The binding site on the Aquifex aeolicus ribosomal protein bS6 poses a mixed chemical problem. Its strands expose aromatic and aliphatic side chains among charged ones, and a neighboring loop adds tyrosine, proline and open backbone groups. An antibody has to cover the greasy parts without leaving the polar parts buried and unpartnered.

Target sequence: MRHYKTLRYYETVFAVKPTLSEEEMKKKFEQVKEFIKQKGGEILYEEDWGMRQLAYPIQKFNNARYFLVQFKTENPQLPNELDFQLKIDEDVIRWLNFQIKESEVKKNAQ

Starting antibody Fv: VH: QVQLQESGPGLVKPSQTLSLTCSFSGFSLTTEDILVGWIRQPSGKGLEWLAYINYDDEKRYNPSLKSRLTISKDTSKNQVSLKITSVTAADTAVYFCARADGSAFDYWGQGTLVTVSS VL: DIQMTQSTSSLSASVGDRVTITCRASQRIFGFLAWYQQKPGKAVKLLIYYARRLYSGVPSRFSGSGSGTDYTLTISSLQQEDFATYFCQQLASTSLTFGQGTKLEIK

Predicted starting complex, target first:
Amino acid sequence: MRHYKTLRYYETVFAVKPTLSEEEMKKKFEQVKEFIKQKGGEILYEEDWGMRQLAYPIQKFNNARYFLVQFKTENPQLPNELDFQLKIDEDVIRWLNFQIKESEVKKNAQ
Amino acid sequence: QVQLQESGPGLVKPSQTLSLTCSFSGFSLTTEDILVGWIRQPSGKGLEWLAYINYDDEKRYNPSLKSRLTISKDTSKNQVSLKITSVTAADTAVYFCARADGSAFDYWGQGTLVTVSS
Amino acid sequence: DIQMTQSTSSLSASVGDRVTITCRASQRIFGFLAWYQQKPGKAVKLLIYYARRLYSGVPSRFSGSGSGTDYTLTISSLQQEDFATYFCQQLASTSLTFGQGTKLEIK
């Protein structure tokens, strides 16, 4: 059928300020995942890297907690809306959104 | 226009202290998140990061060389300096200074060769 | 510490070729990777940051891709001025490690 909406795959990585409690950091990750779902994304893979030392300070922070999520969506606006949401979030100090191939989606280890 | 230029002694005898200066223009080391770092390259070899100093006077050193390295800045002269103590032939390399703005080293000097020889 | 490996130390190609240079990290770096170009007698140039983003003034024939531990730099149609050595660097950890470099030579 010719009217197939294009399904695309994405990976998002972001780092949050170390001044948040562990519970607040995990809640931030859940909020980002919920934002993706509300905008028509389906979460395929997620990873919590924990606290990591930054390569160099950002906003005078030397550490941040990194999160990764991979998702698919037929909504072509989702990546731009997510980028803006992370950009304006004062608790997020680094972020990357980029398109990936379906073959690049990670699988859970057994 | 951002420019960085390294200056150094050219030749240093073993056991002496190697002193390098990075003079730069087109930016100030007072701008938030700006840093200047030192990277070296032995002949025919890869790049090795040595140290950086940022706008807030925070300093980081390559752990394998930390005991021999001292980095400093003179913001009023737009200069960053690096000292390496107790040099050996292993310290023979081209030395680069470079600026980073929070994402990558976007401007590099042309490098200065330092040879450690008796 | 995160080691960066460029498995190919030199590569021969002709003008007009599509060239791919690879870089592998010893652990995931999540796209915090830069690509640099080095020519003899010239300052090192930044090409790509955040694995995929083209630095200002860099020709569009350069592109970056990859995720996790595996990253590539692609030159879509090689030009005479592109013969150089290419380095990757991780900026995900404090060690700021570079790959060994890949020298691109005229065939």

Residues are numbered sequentially along each chain. Each candidate is made from, and compared with, the best design so far, called the parent sequence. All structures and outcomes here come from computational prediction, not measurement.

## Light-chain Arg52Lys

Q: What does light-chain Arg52Lys do in CDR-L2?

A: Computed binding stays about level, and the edit is not kept. Both side chains are long and positive, and both rest against target Phe98. Arginine hydrogen-bonds to the backbone of target Gln99, while lysine reaches that of target Asn97, apparently an even trade.

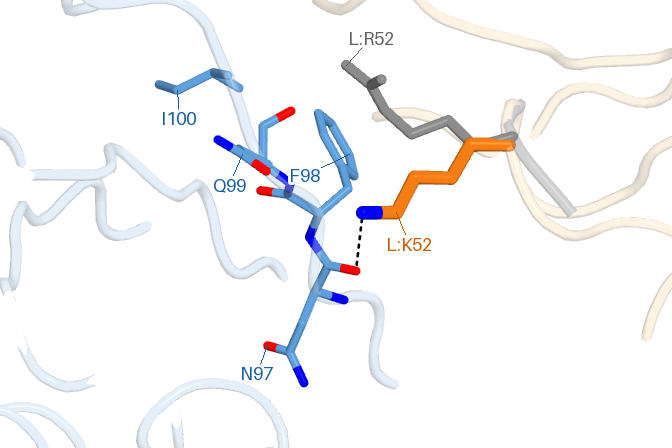
Light-chain Arg52Lys, with the old side chain in gray, the new in orange, and target Asn97, Phe98 and Gln99 in blue. Here and below, any dashes link polar atoms that lie close in one sampled model; the discussion ignores those that don't recur across predictions.

## Light-chain Phe30His

Q: How does light-chain Phe30His fare in CDR-L1?

A: It scores below the parent sequence and is dropped. Phenylalanine lies against target Trp49, whereas histidine cannot be placed reliably. The smaller, more polar ring is probably a poorer partner for tryptophan.

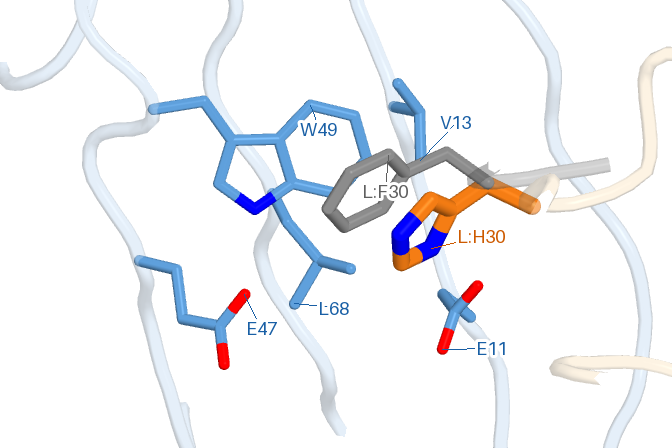
Light-chain Phe30His, with target Val13, Glu47 and Trp49.

## Heavy-chain Arg60Tyr

Q: What follows from heavy-chain Arg60Tyr in CDR-H2?

A: Predicted affinity is essentially unchanged, so arginine stays. Its hydrogen bond to target Asn62 gives way to a tyrosine contact with target Pro57. Aromatic rings sit well on proline, which may offset the lost polar bond.

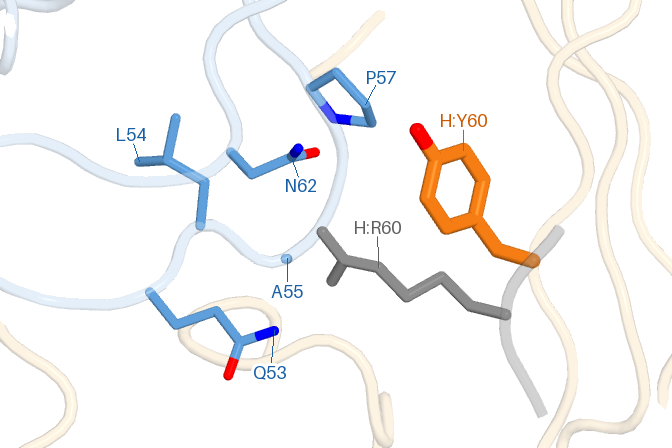
Heavy-chain Arg60Tyr beside target Pro57 and Asn62.

## Heavy-chain Gly102Phe

Q: Heavy-chain Gly102Phe adds a ring to CDR-H3. What is the effect?

A: The candidate scores about the same and is not carried forward. The backbone hydrogen bond to target Tyr56 persists, another forms to target Arg94, and the ring meets that tyrosine. Light-chain Leu91 loses its own contact with the tyrosine, perhaps cancelling the gain.

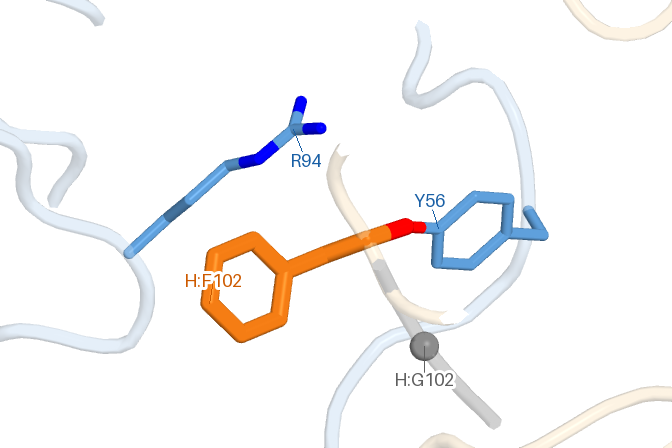
Heavy-chain Gly102Phe, with target Tyr56 and Arg94.

## Light-chain Arg52Val

Q: What happens when light-chain Arg52Val removes a charge from CDR-L2?

A: Computed binding hardly moves, and the parent sequence stands. Valine keeps the contact with target Phe98 but gives up the hydrogen bond to the backbone of target Gln99. In this setting, that bond seems dispensable.

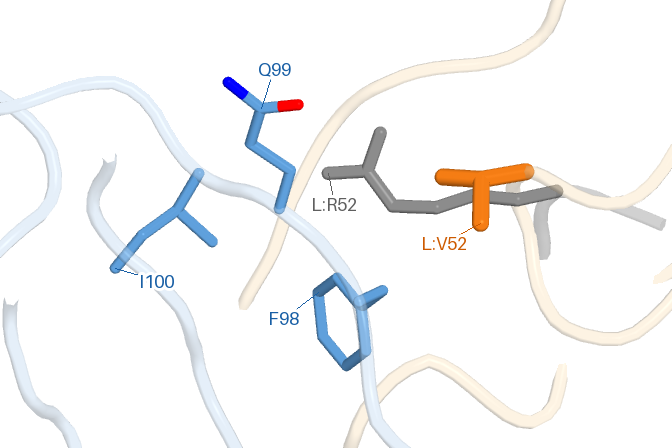
Light-chain Arg52Val near target Phe98, Gln99 and Ile100.

## Light-chain Gly31Ile/Arg52Lys

Q: How does light-chain Gly31Ile/Arg52Lys, spanning CDR-L1 and CDR-L2, compare?

A: It scores far above the parent sequence, and both edits are carried forward. Glycine only grazes target Leu96, while isoleucine settles against target Val13 and Trp49, a hydrophobic patch on the strands. The lysine stays on target Phe98 and forms a salt bridge with target Glu11. Nearby, light-chain Arg53 gains contacts with target Phe98 and the backbone of target Asn97.

Because Arg52Lys alone is neutral, covering the patch with isoleucine is the likely driver, although the lysine's new salt bridge may help in combination.

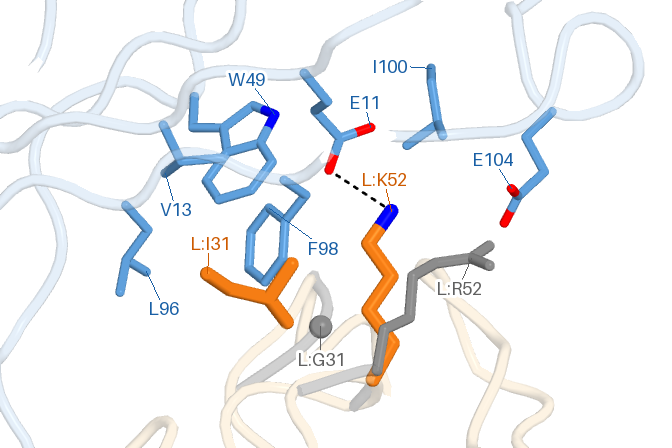
Light-chain Gly31Ile/Arg52Lys, the old binder overlaid on the new pose, with target Glu11, Val13, Trp49 and Phe98.

## Heavy-chain Ala100Asn

Q: What does heavy-chain Ala100Asn do in CDR-H3?

A: Expected affinity is about the same, and alanine is retained. Both residues touch target Tyr56, and asparagine adds a hydrogen bond to it. The cost of stripping water from the amide, or the lost contact between light-chain Leu91 and that tyrosine, may absorb the benefit.

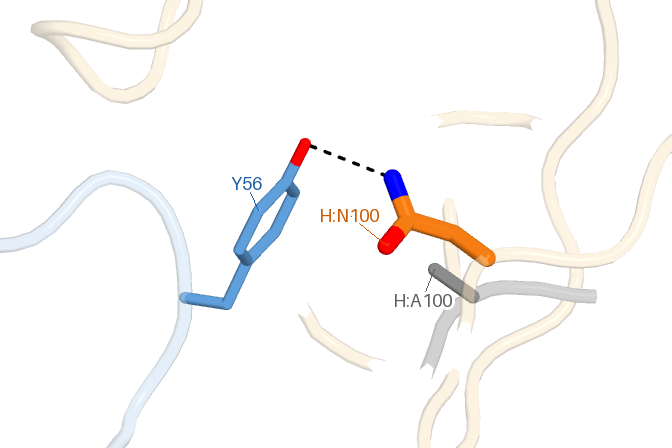
Heavy-chain Ala100Asn beside target Tyr56.

## Light-chain Ala92Gly

Q: Light-chain Ala92Gly removes a methyl group from CDR-L3. What follows?

A: Computed binding goes down, so the edit is dropped. Alanine only brushes target Gln53, and glycine is similarly marginal, so direct contacts explain little. Heavy-chain Ala100 and light-chain Leu91 both lose touch with target Tyr56, suggesting that a more flexible loop disturbs its surroundings.

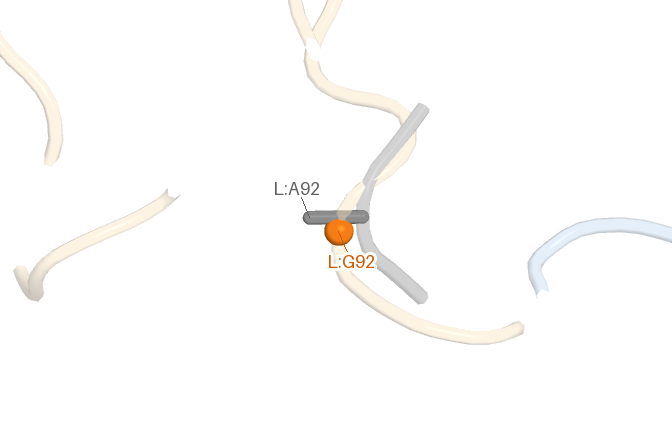
Light-chain Ala92Gly, with no target residue near enough to be drawn.

## Heavy-chain Ser103His

Q: How does heavy-chain Ser103His fare in CDR-H3?

A: This candidate scores slightly above the parent sequence and replaces it. Serine scarcely reaches target Tyr56 and Arg94, whereas histidine lies against the arginine and hydrogen-bonds to it. A neutral imidazole offers both a flat face and an acceptor nitrogen, which plausibly suits arginine.

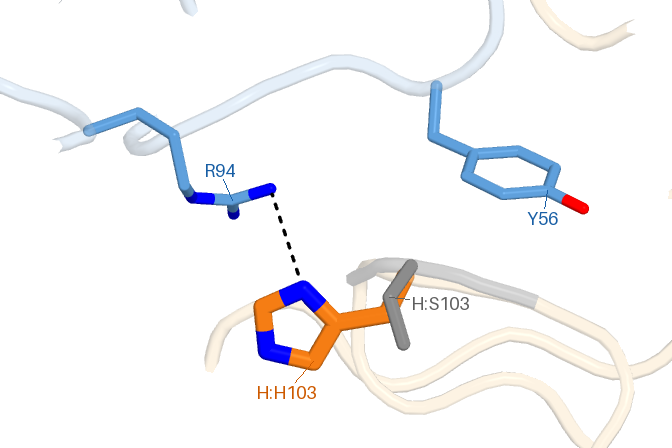
Heavy-chain Ser103His, with target Tyr56 and Arg94.

## Light-chain Phe30Glu

Q: What happens when light-chain Phe30Glu puts an acid in CDR-L1?

A: The edit is expected to reduce affinity and is not kept. Phenylalanine touches target Trp49 and target Arg52. Glutamate retains the tryptophan contact but sits near target Glu47, which loses its salt bridge with light-chain Arg28. Charge repulsion probably adds to the cost of losing the nonpolar ring.

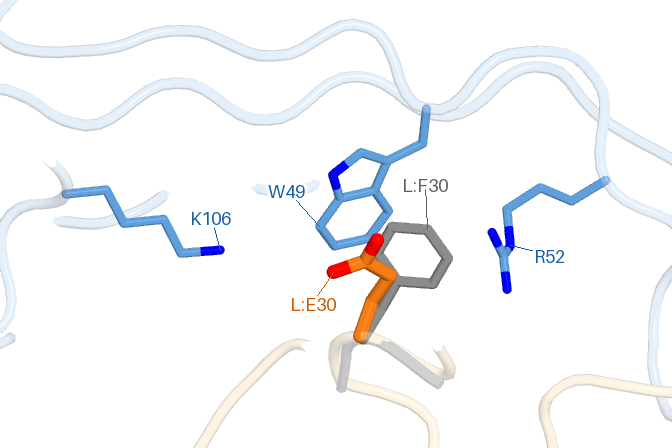
Light-chain Phe30Glu among target residues Trp49, Arg52 and Lys106.

## Heavy-chain Ala100Tyr/light-chain Tyr50Met

Q: What comes of heavy-chain Ala100Tyr/light-chain Tyr50Met, in CDR-H3 and CDR-L2?

A: The pair scores below the parent sequence, and neither edit is kept. The new tyrosine contacts target Tyr56, as alanine does. Methionine still covers target Leu96 but lacks the old hydroxyl's hydrogen bond to target Arg94, and heavy-chain His103 stops leaning on that arginine. A looser hold there may be responsible, but the edits cannot be judged separately.

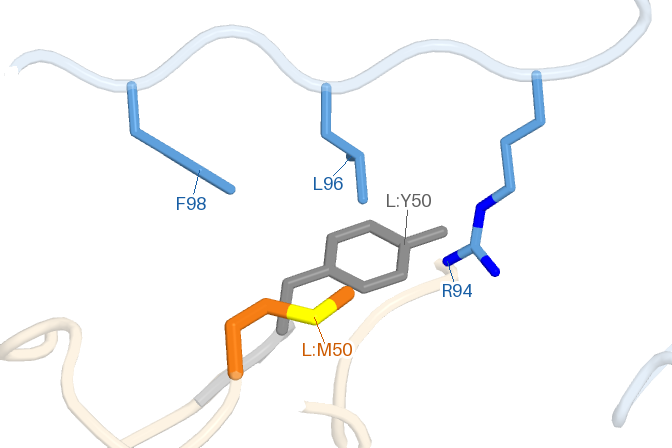
Light-chain Tyr50Met, with target Arg94, Leu96 and Phe98.

## Heavy-chain Glu32Lys/light-chain Arg53Val

Q: How does heavy-chain Glu32Lys/light-chain Arg53Val, in CDR-H1 and CDR-L2, compare?

A: Computed binding goes down, and both edits are discarded. Heavy-chain position 32 only skims target Gln59 with either charge. Valine remains against target Phe98 but cannot replace arginine's hydrogen bond to the backbone of target Asn97. That loss is a plausible cause, though the charge reversal may also matter.

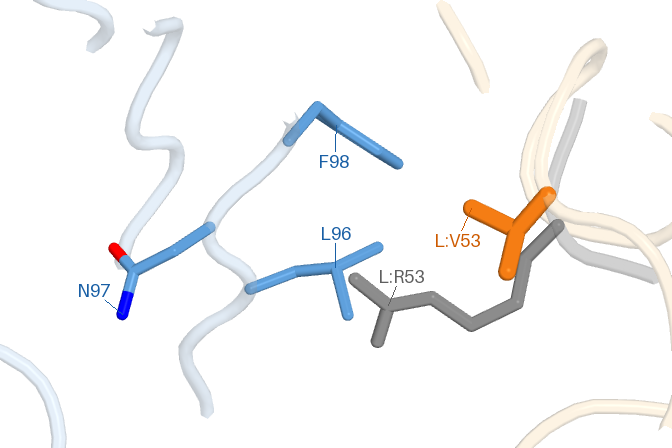
Light-chain Arg53Val beside target Leu96, Asn97 and Phe98.

## Heavy-chain Tyr55Thr

Q: What is the effect of heavy-chain Tyr55Thr in CDR-H2?

A: It scores about level with the parent sequence, which stays. Tyrosine makes only glancing contact with target Gln59 and Lys60, and threonine makes no consistent contact. The ring seems to contribute little here.

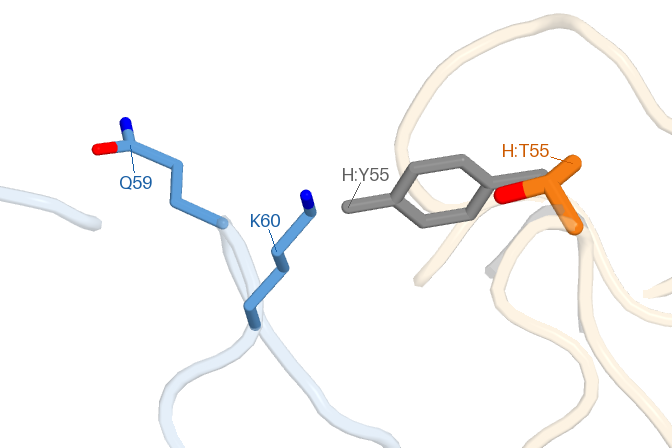
Heavy-chain Tyr55Thr near target Gln59 and Lys60.

## Light-chain Ser93Ile

Q: Light-chain Ser93Ile makes CDR-L3 more hydrophobic. What happens?

A: Computed binding goes down sharply, and serine stays. Either residue sits at the fringe of target Ala55, so the local contact does not explain the drop. Elsewhere, backbone hydrogen bonds appear while heavy-chain Tyr52, Ala100 and His103 lose packing against target Pro57, Tyr56 and Arg94, respectively. The branched side chain may shift how the antibody is seated.

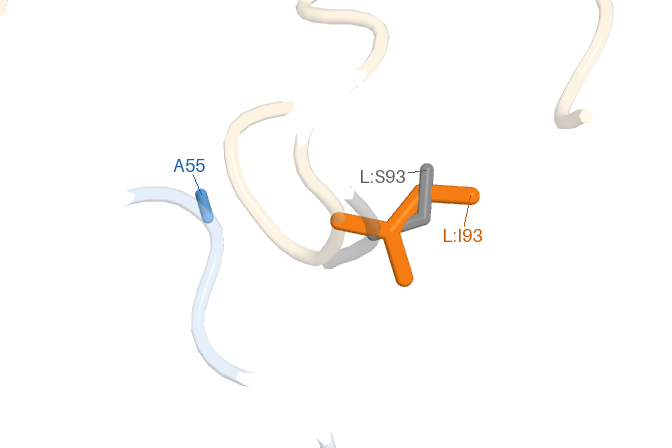
Light-chain Ser93Ile beside target Ala55.

## Light-chain Ile31Trp

Q: What does light-chain Ile31Trp do in CDR-L1?

A: The candidate scores far below the parent sequence and is set aside. Tryptophan keeps target Trp49, reaches target Leu68 and Lys106, and hydrogen-bonds to target Glu11. However, it gives up isoleucine's contact with target Val13, and light-chain Phe32 comes off target Trp49. The indole is probably too bulky to sit snugly, however much it touches.

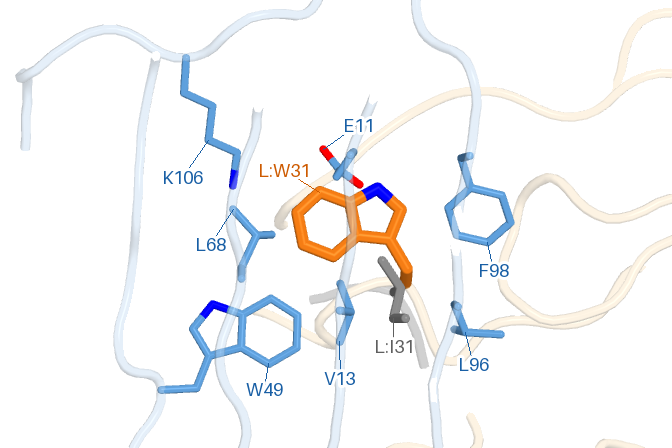
Light-chain Ile31Trp, with target Glu11, Val13, Trp49, Leu68 and Lys106.

## Heavy-chain Tyr52Glu

Q: How does heavy-chain Tyr52Glu fare in CDR-H2?

A: It is expected to reduce affinity, so tyrosine remains. Tyrosine lies against target Tyr56 and Pro57 and hydrogen-bonds to the backbone of target Ala55. Glutamate preserves only the contact with target Tyr56, presumably because it has neither a broad ring nor a hydroxyl.

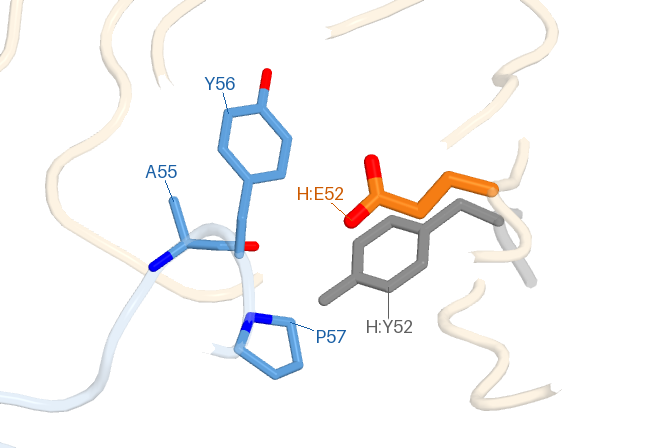
Heavy-chain Tyr52Glu near target Ala55, Tyr56 and Pro57.

## Heavy-chain Ala100Ile/light-chain Ile31Leu

Q: What follows from heavy-chain Ala100Ile/light-chain Ile31Leu, in CDR-H3 and CDR-L1?

A: Computed binding falls steeply, and neither edit is kept. The heavy-chain isoleucine still meets target Tyr56, while the light-chain leucine keeps target Trp49 but misses target Val13. That echoes the tryptophan candidate and suggests that shape matters at light-chain position 31, but added bulk in CDR-H3 could also be responsible.

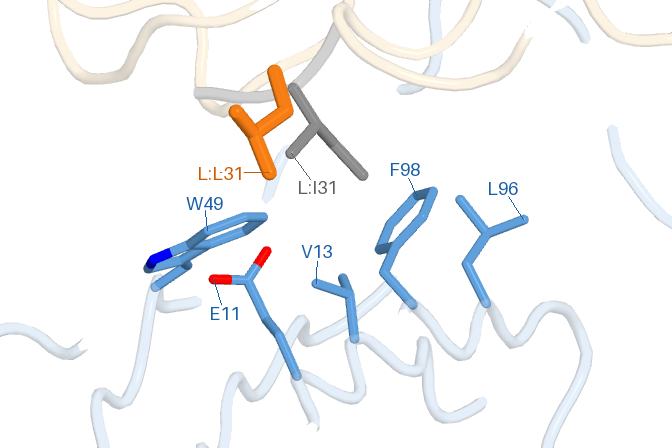
Light-chain Ile31Leu, with target Val13, Trp49 and Leu96.

## Light-chain Leu91Ser

Q: Light-chain Leu91Ser puts a small polar residue in CDR-L3. What is the result?

A: The edit is expected to enhance affinity and is kept. Serine, like leucine, touches target Tyr56. That tyrosine gains packing from heavy-chain Phe105 and a hydrogen bond from light-chain Gln89, while losing contact with heavy-chain Tyr52. The smaller side chain may let it settle further between the antibody's chains.

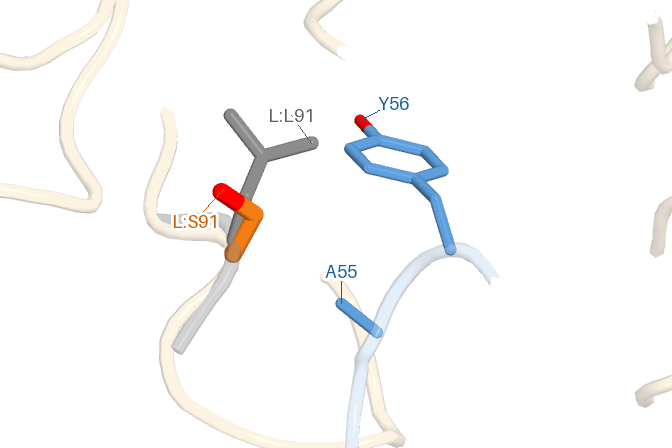
Light-chain Leu91Ser beside target Ala55 and Tyr56.

## What this target wants

The best design combines light-chain Gly31Ile/Arg52Lys/Leu91Ser with heavy-chain Ser103His. It scores far above the start, and its interface is predicted with confidence.

Final sequence: VH: QVQLQESGPGLVKPSQTLSLTCSFSGFSLTTEDILVGWIRQPSGKGLEWLAYINYDDEKRYNPSLKSRLTISKDTSKNQVSLKITSVTAADTAVYFCARADGHAFDYWGQGTLVTVSS VL: DIQMTQSTSSLSASVGDRVTITCRASQRIFIFLAWYQQKPGKAVKLLIYYAKRLYSGVPSRFSGSGSGTDYTLTISSLQQEDFATYFCQQSASTSLTFGQGTKLEIK

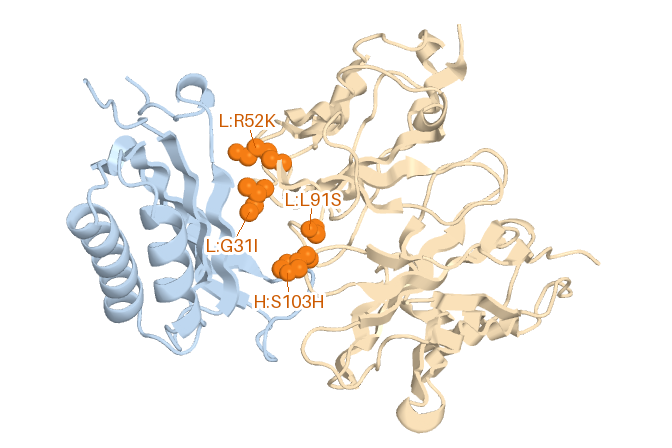
The final complex, with the target in pale blue, the antibody in pale orange and side chains that differ from the start as orange spheres.

On the strands, the predictions favor closely fitted hydrophobic cover for target Val13 and Trp49: isoleucine at light-chain position 31, flanked by light-chain Phe30 and Phe32. Polar partners ring this patch. Light-chain Lys52 pairs with target Glu11 and Glu104, light-chain Arg53 reaches the backbone of target Asn97, and light-chain Tyr50 and heavy-chain His103 engage target Arg94.

On the loop, they favor room for target Tyr56 between the chains, with a small residue such as serine at light-chain position 91. Alanine suffices at heavy-chain position 100, where asparagine is tolerated and bulky hydrophobic residues appear only in lower-scoring pairs. Heavy-chain position 52 suits tyrosine, which serves both target Pro57 and the nearby backbone.

The predictions argue against histidine or glutamate at light-chain position 30, tryptophan at light-chain position 31 and glutamate at heavy-chain position 52. They also favor keeping light-chain Ala92 and Ser93 over glycine and isoleucine, respectively, even though these positions hardly meet the target.